# Antibody Fv variants against the SPT6 SH2 domain

The target was the SH2 domain of transcription elongation factor SPT6 from *Candida albicans*.

Target sequence: PFYRNFNYKQAEEYLAPQNVGDYVIRPSSKGASYLTITWKVGNNLFQHLLVEERSRGRFKEYIVDGKTYEDLDQLAFQHIQVIAKNVTDMVRHPK

Starting Fv, numbered sequentially along each chain: VH: EVTLKESGPALVKPTQTLTLTCTFSGFSLSDDEEQVGWIRQPPGKALEWLANIDFGDKKYYNPSLKNRLTISKDTSKNQVVLTMTNMDPVDTATYYCARERLFSFDVWGQGTMVTVSS VL: DIQMTQSPSSLSASVGDRVTITCLASEDNILLVAWYQQKPGKAPKLLIYAAATLQSGVPSRFSGSGSGTDYTLTISSLQPEDFATYYCQQFDNYLYTFGGGTKVEIK

Computed backbone of the complex, before any changes:
């Protein structure tokens, strides 16, 4: 997927010219068992989502807020879509 | 388990400076994504946001109170400190610290009541 | 400044009633809305974030909806433990603004 070896500042700079809803997956400062999804919510507004990665036998699972996902891309899409339900109605500050 | 607890004086005189400490466990401000904020509530009245500090040491203040507030953190002690200058009886309130996640406050401390009177 | 006008300020209802609480933003800006429940002497508890997403551990009788300037919290069948004060909260560019609260009382 869209994995980058970014810290949080690099992720925000990368996403700043991108579209609302665009995201990167990056290392977490919390440690090797974690990933961070950073996504653009609006102009100069970003969210950093902590994702726990667990091995379950030969498979991996991803946990956010107590919910478990088998696919990191599905987690990112579903979470961004859920949180951004109102983002599609966000108004760039027109006059 | 994530917990936060406020500590500081219960009584402050007008014009004095209030210093409150939030001590938390179950997360660290050295972790990307984490923020802690302060919210107050005067007796019988609505909640009012005061300030946030994030893992990257960015600080955000309620504009109406900006020149009275200072927020800081000590990541090694899992503490966030709020200082509010020139206290007045209208600042009497319960003060809460809370973890911010997803643009909302998902875990709150129990609050500490601060009374400002002579 | 963006203001959240919450209505009603209080209401009386019976167990089993459907309850609807509204928040209106003063401007059509970027809004991410949360809802909190607060019982006397206790800290607020997050119920809903991002307008409609239910916080973990919150009963499914709570729901949120809305967009633009109009947001609602609905309790589909009021339970005895739901008598409390409810607050909406918006986020816009690192400014958090709470509504004035709605006290839900037993009829």
């Amino acid at each position: 997927p869209f994995y980058r070896n970014f810290n949080y500042k690099q992720a925000e700079e990368y996403l700043a010219p991108q579209n609302v809803g665009d995201y990167v997956i990056r290392p977490s400062s919390k440690g090797a068992s974690y990933l961070t999804i950073t996504w653009k919510v609006g102009n100069n507004l970003f969210q950093h989502l902590l994702v726990e990665e667990r091995s379950r036998g030969r498979f991996k699972e991803y946990i956010v807020d107590g919910k478990t996902y088998e696919d990191l891309d599905q987690l990112a899409f579903q979470h961004i879509q859920v949180i951004a339900k109102n983002v599609t109605d966000m108004v760039r500050h027109p006059k | 388990e994530v917990t936060l607890k406020e500590s500081g004086p219960a009584l402050v005189k007008p014009t004095q400076t209030l210093t409150l400490t939030c001590t938390f466990s179950g997360f660290s401000l050295s972790d990307d994504e984490e923020q802690v904020g302060w919210i107050r509530q005067p007796p019988g009245k609505a909640l009012e946001w005061l300030a946030n500090i994030d893992f990257g040491d960015k600080k955000y203040y309620n504009p109406s109170l900006k020149n009275r507030l200072t927020i800081s953190k000590d990541t090694s002690k899992n503490q966030v400190v709020l200082t509010m200058t020139n206290m007045d009886p209208v600042d009497t309130a319960t003060y809460y610290c809370a973890r911010e996640r997803l643009f909302s406050f998902d875990v709150w401390g129990q609050g500490t009541m601060v009374t400002v009177s002579s | 400044d963006i203001q959240m006008t919450q209505s009603p300020s209080s209401l009386s209802a019976s167990v089993g009633d459907r309850v609807t609480i509204t928040c209106l933003a003063s401007e059509d800006n970027i809004l991410l809305v949360a809802w909190y429940q607060q019982k006397p002497g206790k800290a607020p508890k997050l119920l809903i974030y991002a307008a409609a997403t239910l916080q973990s551990g919150v009963p499914s009788r709570f729901s949120g909806s809305g967009s633009g300037t109009d947001y609602t919290l609905t309790i589909s069948s009021l339970q005895p433990e739901d008598f409390a004060t409810y607050y909406c909260q918006q986020f816009d560019n690192y400014l958090y603004t709470f509504g004035g609260g709605t006290k839900v009382e037993i009829k």

All structures and binding outcomes here were computed, and none was measured.

## Round 1: heavy-chain D32S + light-chain N29Y

The D32S + N29Y variant was predicted to associate less readily than the starting design, which remained the template. Both substitutions lay in first complementarity-determining loops, CDR-H1 and CDR-L1. Neither design could be placed reliably on the target, so contacts offered no explanation.

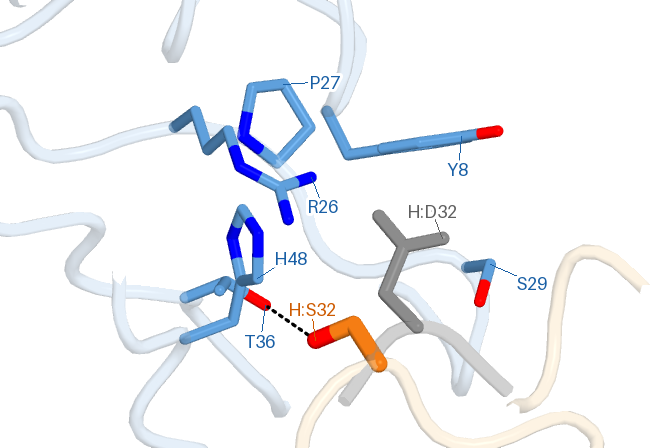
Heavy-chain D32S, with the old side chain gray, the new one orange, and target residues including Arg26, Ser29 and Thr36 blue. Dashes in these pictures mark polar contacts in a single prediction; the discussion ignores those that don't recur across predictions.

## Round 2: heavy-chain R101V

The R101V variant lost predicted affinity and was dropped. A long, positively charged CDR-H3 side chain became short and hydrophobic, but the pose was uncertain with either residue.

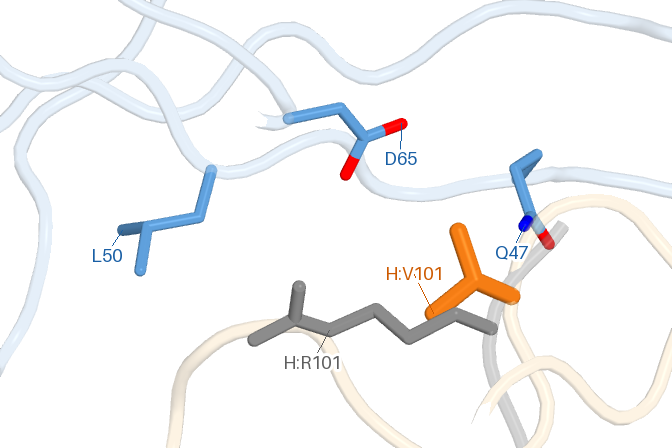
Heavy-chain R101V with target Gln47, Leu50 and Asp65.

## Round 3: heavy-chain D32Q + light-chain F91K

Next came D32Q + F91K, which worsened modelled binding and was not kept. CDR-H1 lost a negative charge, and CDR-L3 traded an aromatic ring for a positive charge. The pose remained unresolved, and the two effects could not be separated.

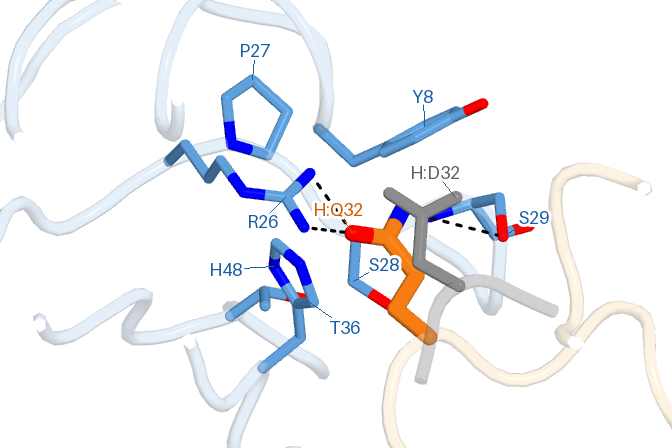
Heavy-chain D32Q with target Tyr8, Arg26, Ser29 and Thr36.

## Round 4: heavy-chain D32N

With D32N, computed binding went down, and the template stood. Asparagine nearly matches aspartate in shape but is neutral, suggesting that charge mattered at this CDR-H1 position. There was no dependable pose to check that against.

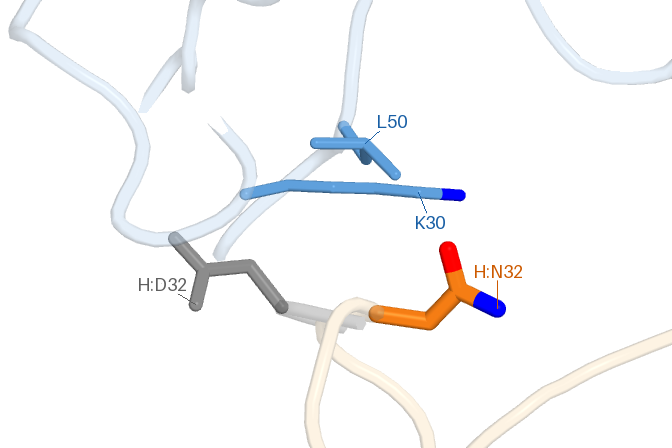
Heavy-chain D32N with target Lys30 and Leu50, the old binder overlaid on the new pose.

## Round 5: heavy-chain L102N

Here L102N was examined, and predicted binding was enhanced. The Fv now adopted a well-defined pose, in which Asn102 of CDR-H3 hydrogen-bonded to Gln47 on a target strand. Leucine's side chain cannot form that bond, so an amide probably suited this polar partner better. The variant became the template.

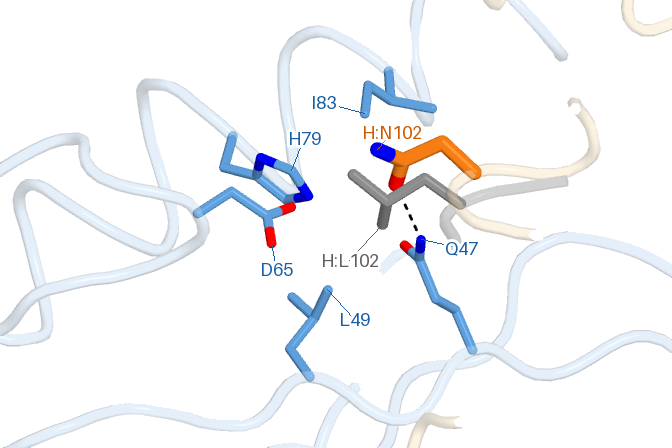
Heavy-chain L102N with target Gln47, Asp65 and His79.

## Round 6: heavy-chain D32T + E33H

The D32T + E33H mutant was expected to bind far less avidly than the template and was discarded. In the template's CDR-H1, Asp32 lay against target Arg26 in a salt bridge. Heavy-chain Glu33 rested on target His48 and Leu50 and hydrogen-bonded to the Leu50 backbone. With both acids replaced, the pose became uncertain. Losing the salt bridge plausibly contributed, though neither substitution was tested alone.

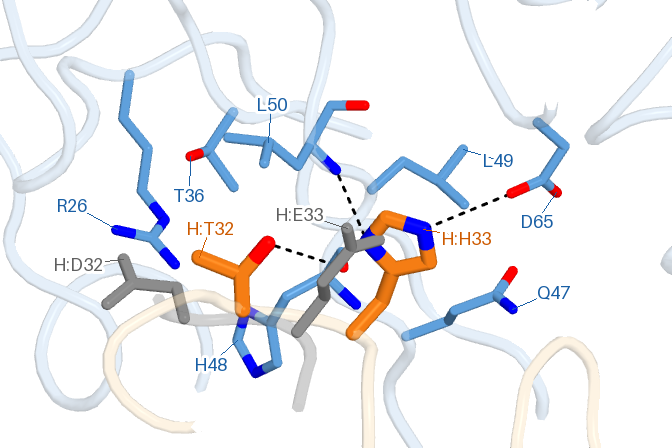
Heavy-chain D32T + E33H with target Arg26, Thr36, His48 and Leu50.

## Round 7: light-chain D28Q

The D28Q variant was modelled as associating about as readily as the template. Asp28 in CDR-L1 only grazed target His93, whereas glutamine lay against target Pro94 and Lys95 and hydrogen-bonded to the Lys95 backbone. These contacts brought no clear benefit, perhaps because chain ends tend to be mobile. Aspartate was retained.

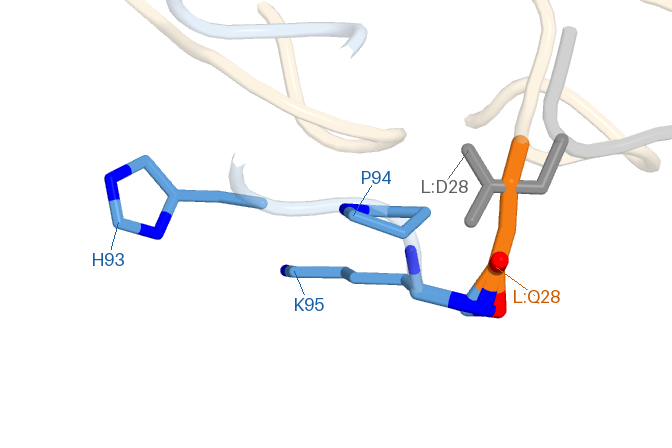
Light-chain D28Q with target His93, Pro94 and Lys95.

## Round 8: heavy-chain F55W + G56A

The F55W + G56A variant lost computed affinity and was set aside. In CDR-H2, Phe55 had nestled against target Tyr8 and His48, with Gly56 just brushing Tyr8. Enlarging both left no reliable pose. Crowding was a possible cause, but it could not be assigned to either substitution.

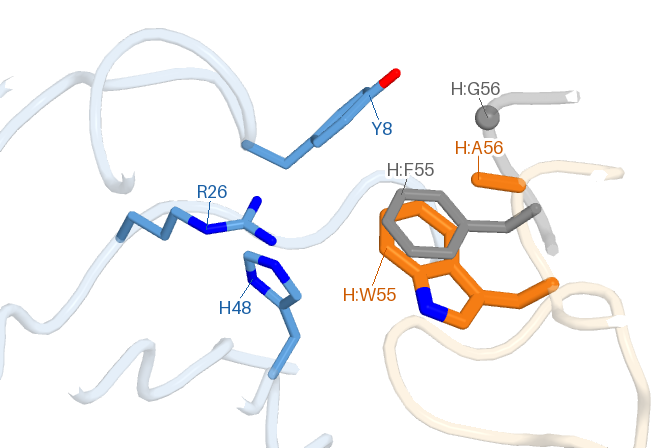
Heavy-chain F55W + G56A with target Tyr8, Arg26 and His48.

## Round 9: heavy-chain D32Q

Taken alone, D32Q worsened predicted binding, so the template was unchanged. Glutamine hydrogen-bonded to target Arg26 and made contact with target Tyr8 and Ser29, but aspartate's salt bridge to Arg26 was gone. A neutral hydrogen bond apparently could not replace the charge pair, consistent with D32N in round 4.

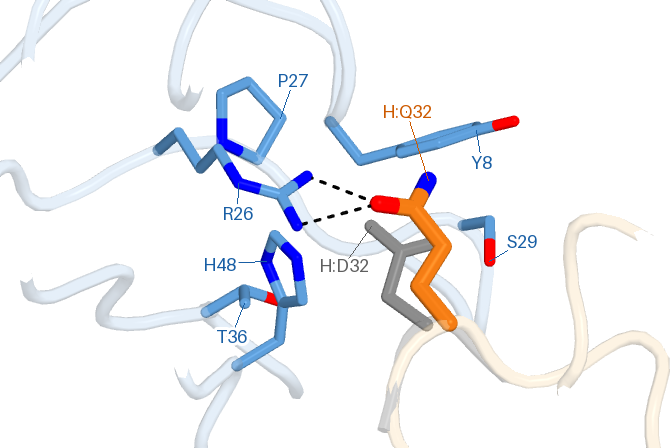
Heavy-chain D32Q with target Tyr8, Arg26 and Ser29.

## Round 10: heavy-chain F55W + light-chain I30E

With F55W + I30E, modelled binding fell sharply, and the pair was rejected. Heavy-chain Phe55 had sat against target Tyr8 and His48, and Ile30 of CDR-L1 against target Val91. The variant could not be placed with confidence. The larger ring, a charge at a hydrophobic contact, or both might have been responsible.

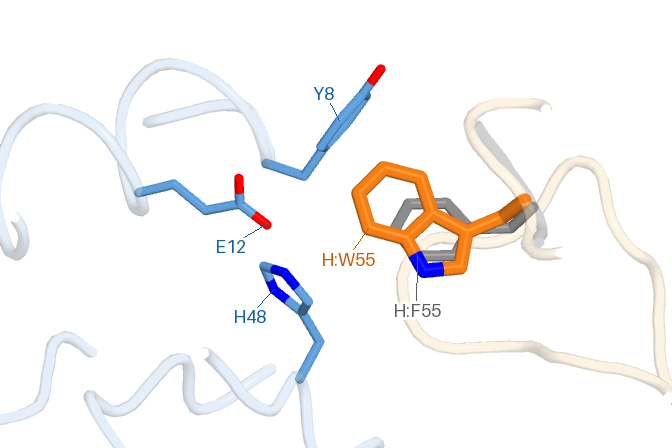
Heavy-chain F55W with target Tyr8, Glu12 and His48.

## Round 11: heavy-chain F103Y

This round examined F103Y, and predicted binding was greatly diminished. Phe103 in CDR-H3 had pressed against the target strand residues Val41, Leu45 and Gln47. Adding one hydroxyl left the pose unresolved, suggesting that this largely hydrophobic site lacked room or a bonding partner for it. Phenylalanine stayed.

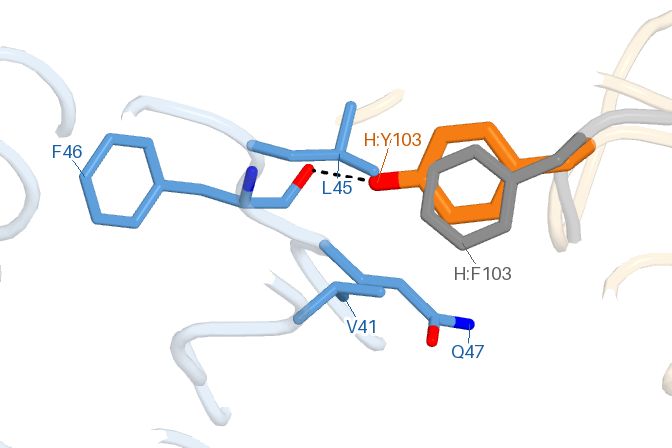
Heavy-chain F103Y with target Val41, Leu45 and Gln47.

## Round 12: heavy-chain D32L + light-chain Y49H

The D32L + Y49H mutant was expected to bind much less avidly than the template and was not carried forward. Its pose was uncertain. Leucine could not reproduce the salt bridge from heavy-chain Asp32 to target Arg26, while light-chain Tyr49, a framework residue, had made no consistent target contact. That made D32L the likelier cause, although an indirect effect of Y49H remained possible.

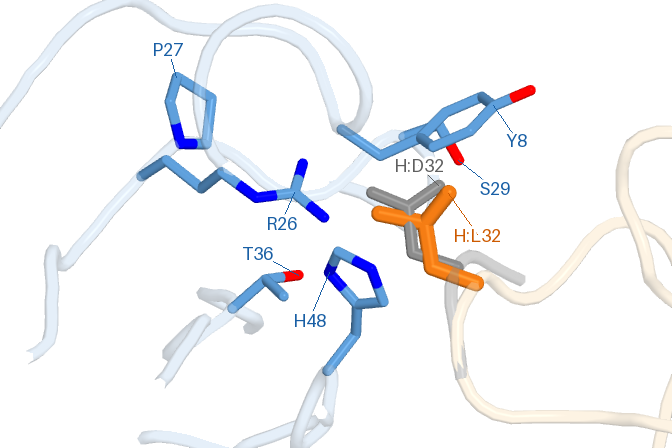
Heavy-chain D32L with target Arg26, Ser29 and Thr36.

## Round 13: light-chain A51Y

The A51Y variant was predicted to associate about as readily as the template, which was kept. Ala51 in CDR-L2 had only skimmed target Met90, and tyrosine instead leaned on Asn86 of the target helix. A ring against this polar residue probably buried too little hydrophobic surface to matter.

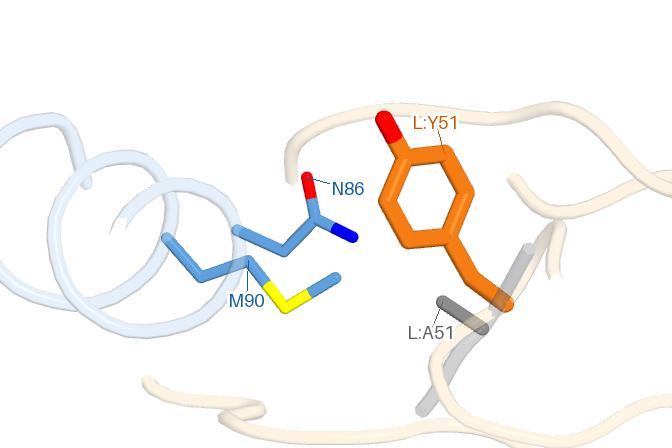
Light-chain A51Y with target Asn86 and Met90.

## Round 14: heavy-chain E33G

The E33G variant gained a great deal of predicted affinity and became the template. Glutamate's packing against target His48 and Leu50 and its bond to the Leu50 backbone gave way to a faint glycine contact with His48. Its CDR-H1 neighbours gained, however: Asp31 now rested on target Leu50, and Asp32 both packed against and hydrogen-bonded to target Thr36. Glycine's small size and backbone freedom may have let the loop settle more closely.

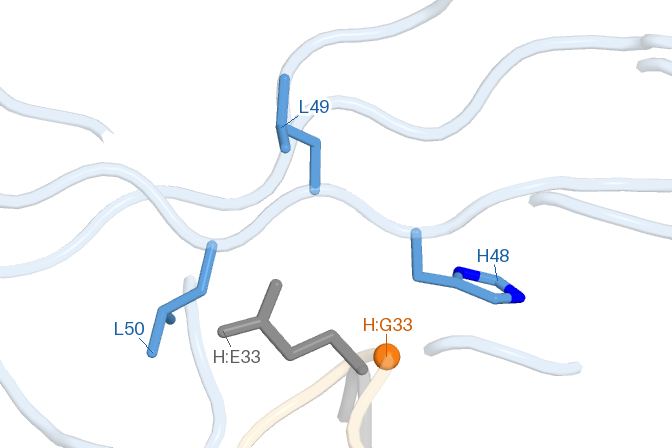
Heavy-chain E33G with target His48, Leu49 and Leu50.

## Round 15: heavy-chain K58R + light-chain L32F

Next came K58R + L32F, which improved modelled binding and was adopted. Lys58 in CDR-H2 had no persistent target contact, whereas arginine lay against target Tyr8 and formed a salt bridge with Glu12. Leu32 in CDR-L1 had scarcely reached target Leu45 and Ile83, whereas phenylalanine fitted against Val41, Ile83 and Val87. Arginine's flat, charged end and the ring's broader hydrophobic face could each have helped, but their contributions were not separated.

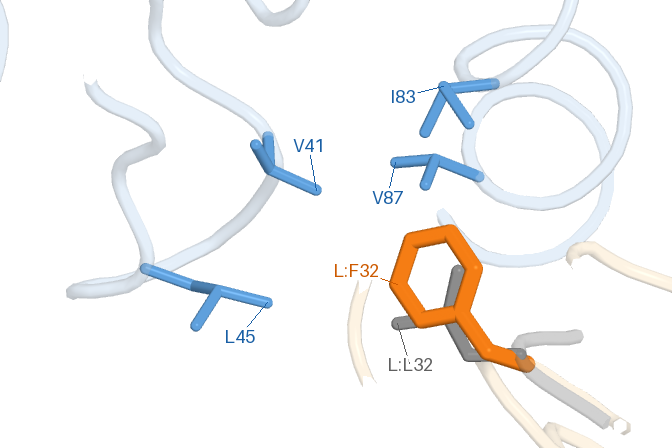
Light-chain L32F with target Val41, Leu45, Ile83 and Val87.

## The resulting design and the target's preferences

The best design carried heavy-chain E33G + K58R + L102N and light-chain L32F. It was predicted to bind far better than the start, with a confidently modelled interface.

Final sequence: VH: EVTLKESGPALVKPTQTLTLTCTFSGFSLSDDGEQVGWIRQPPGKALEWLANIDFGDRKYYNPSLKNRLTISKDTSKNQVVLTMTNMDPVDTATYYCARERNFSFDVWGQGTMVTVSS VL: DIQMTQSPSSLSASVGDRVTITCLASEDNILFVAWYQQKPGKAPKLLIYAAATLQSGVPSRFSGSGSGTDYTLTISSLQPEDFATYYCQQFDNYLYTFGGGTKVEIK

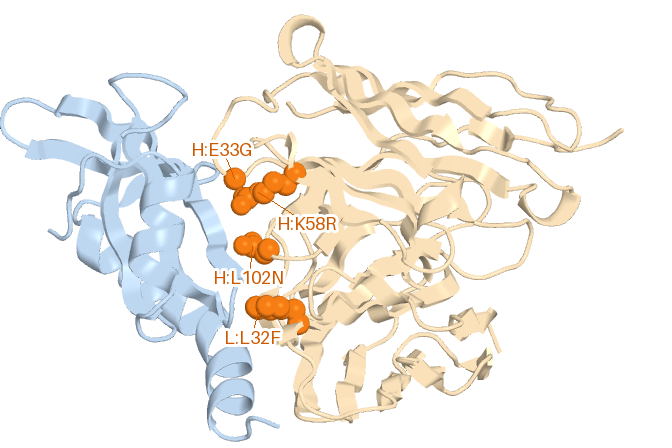
The whole final complex, with the target pale blue, the binder pale orange, and side chains that differ from the start as orange spheres.

On the target's polar surface, the predictions favored matched charges and hydrogen bonds from the heavy chain. The best-supported choices were Asp32, facing target Arg26, Ser29 and Thr36, a small glycine beside it at position 33, and an amide at position 102 for target Gln47. Heavy-chain Asp31, Arg58 and Arg101 formed salt bridges with target Lys30, Glu12 and Asp65, respectively.

For the hydrophobic patch of target Val41, Leu45, Ile83 and Val87, they favored aromatic or aliphatic side chains: heavy-chain Phe103 and light-chain Leu31, Phe32, Phe91 and Tyr94. Elsewhere, heavy-chain Phe55 covered target Tyr8 and His48.

The predictions disfavored neutralizing heavy-chain Asp32, replacing Arg101 with valine, or adding a hydroxyl to Phe103. Extra bulk at heavy-chain positions 55 and 56 and charges at light-chain positions 30 and 91 also looked unfavorable, though these were tried only in pairs. Added contacts from light-chain positions 28 and 51 left predicted binding about the same.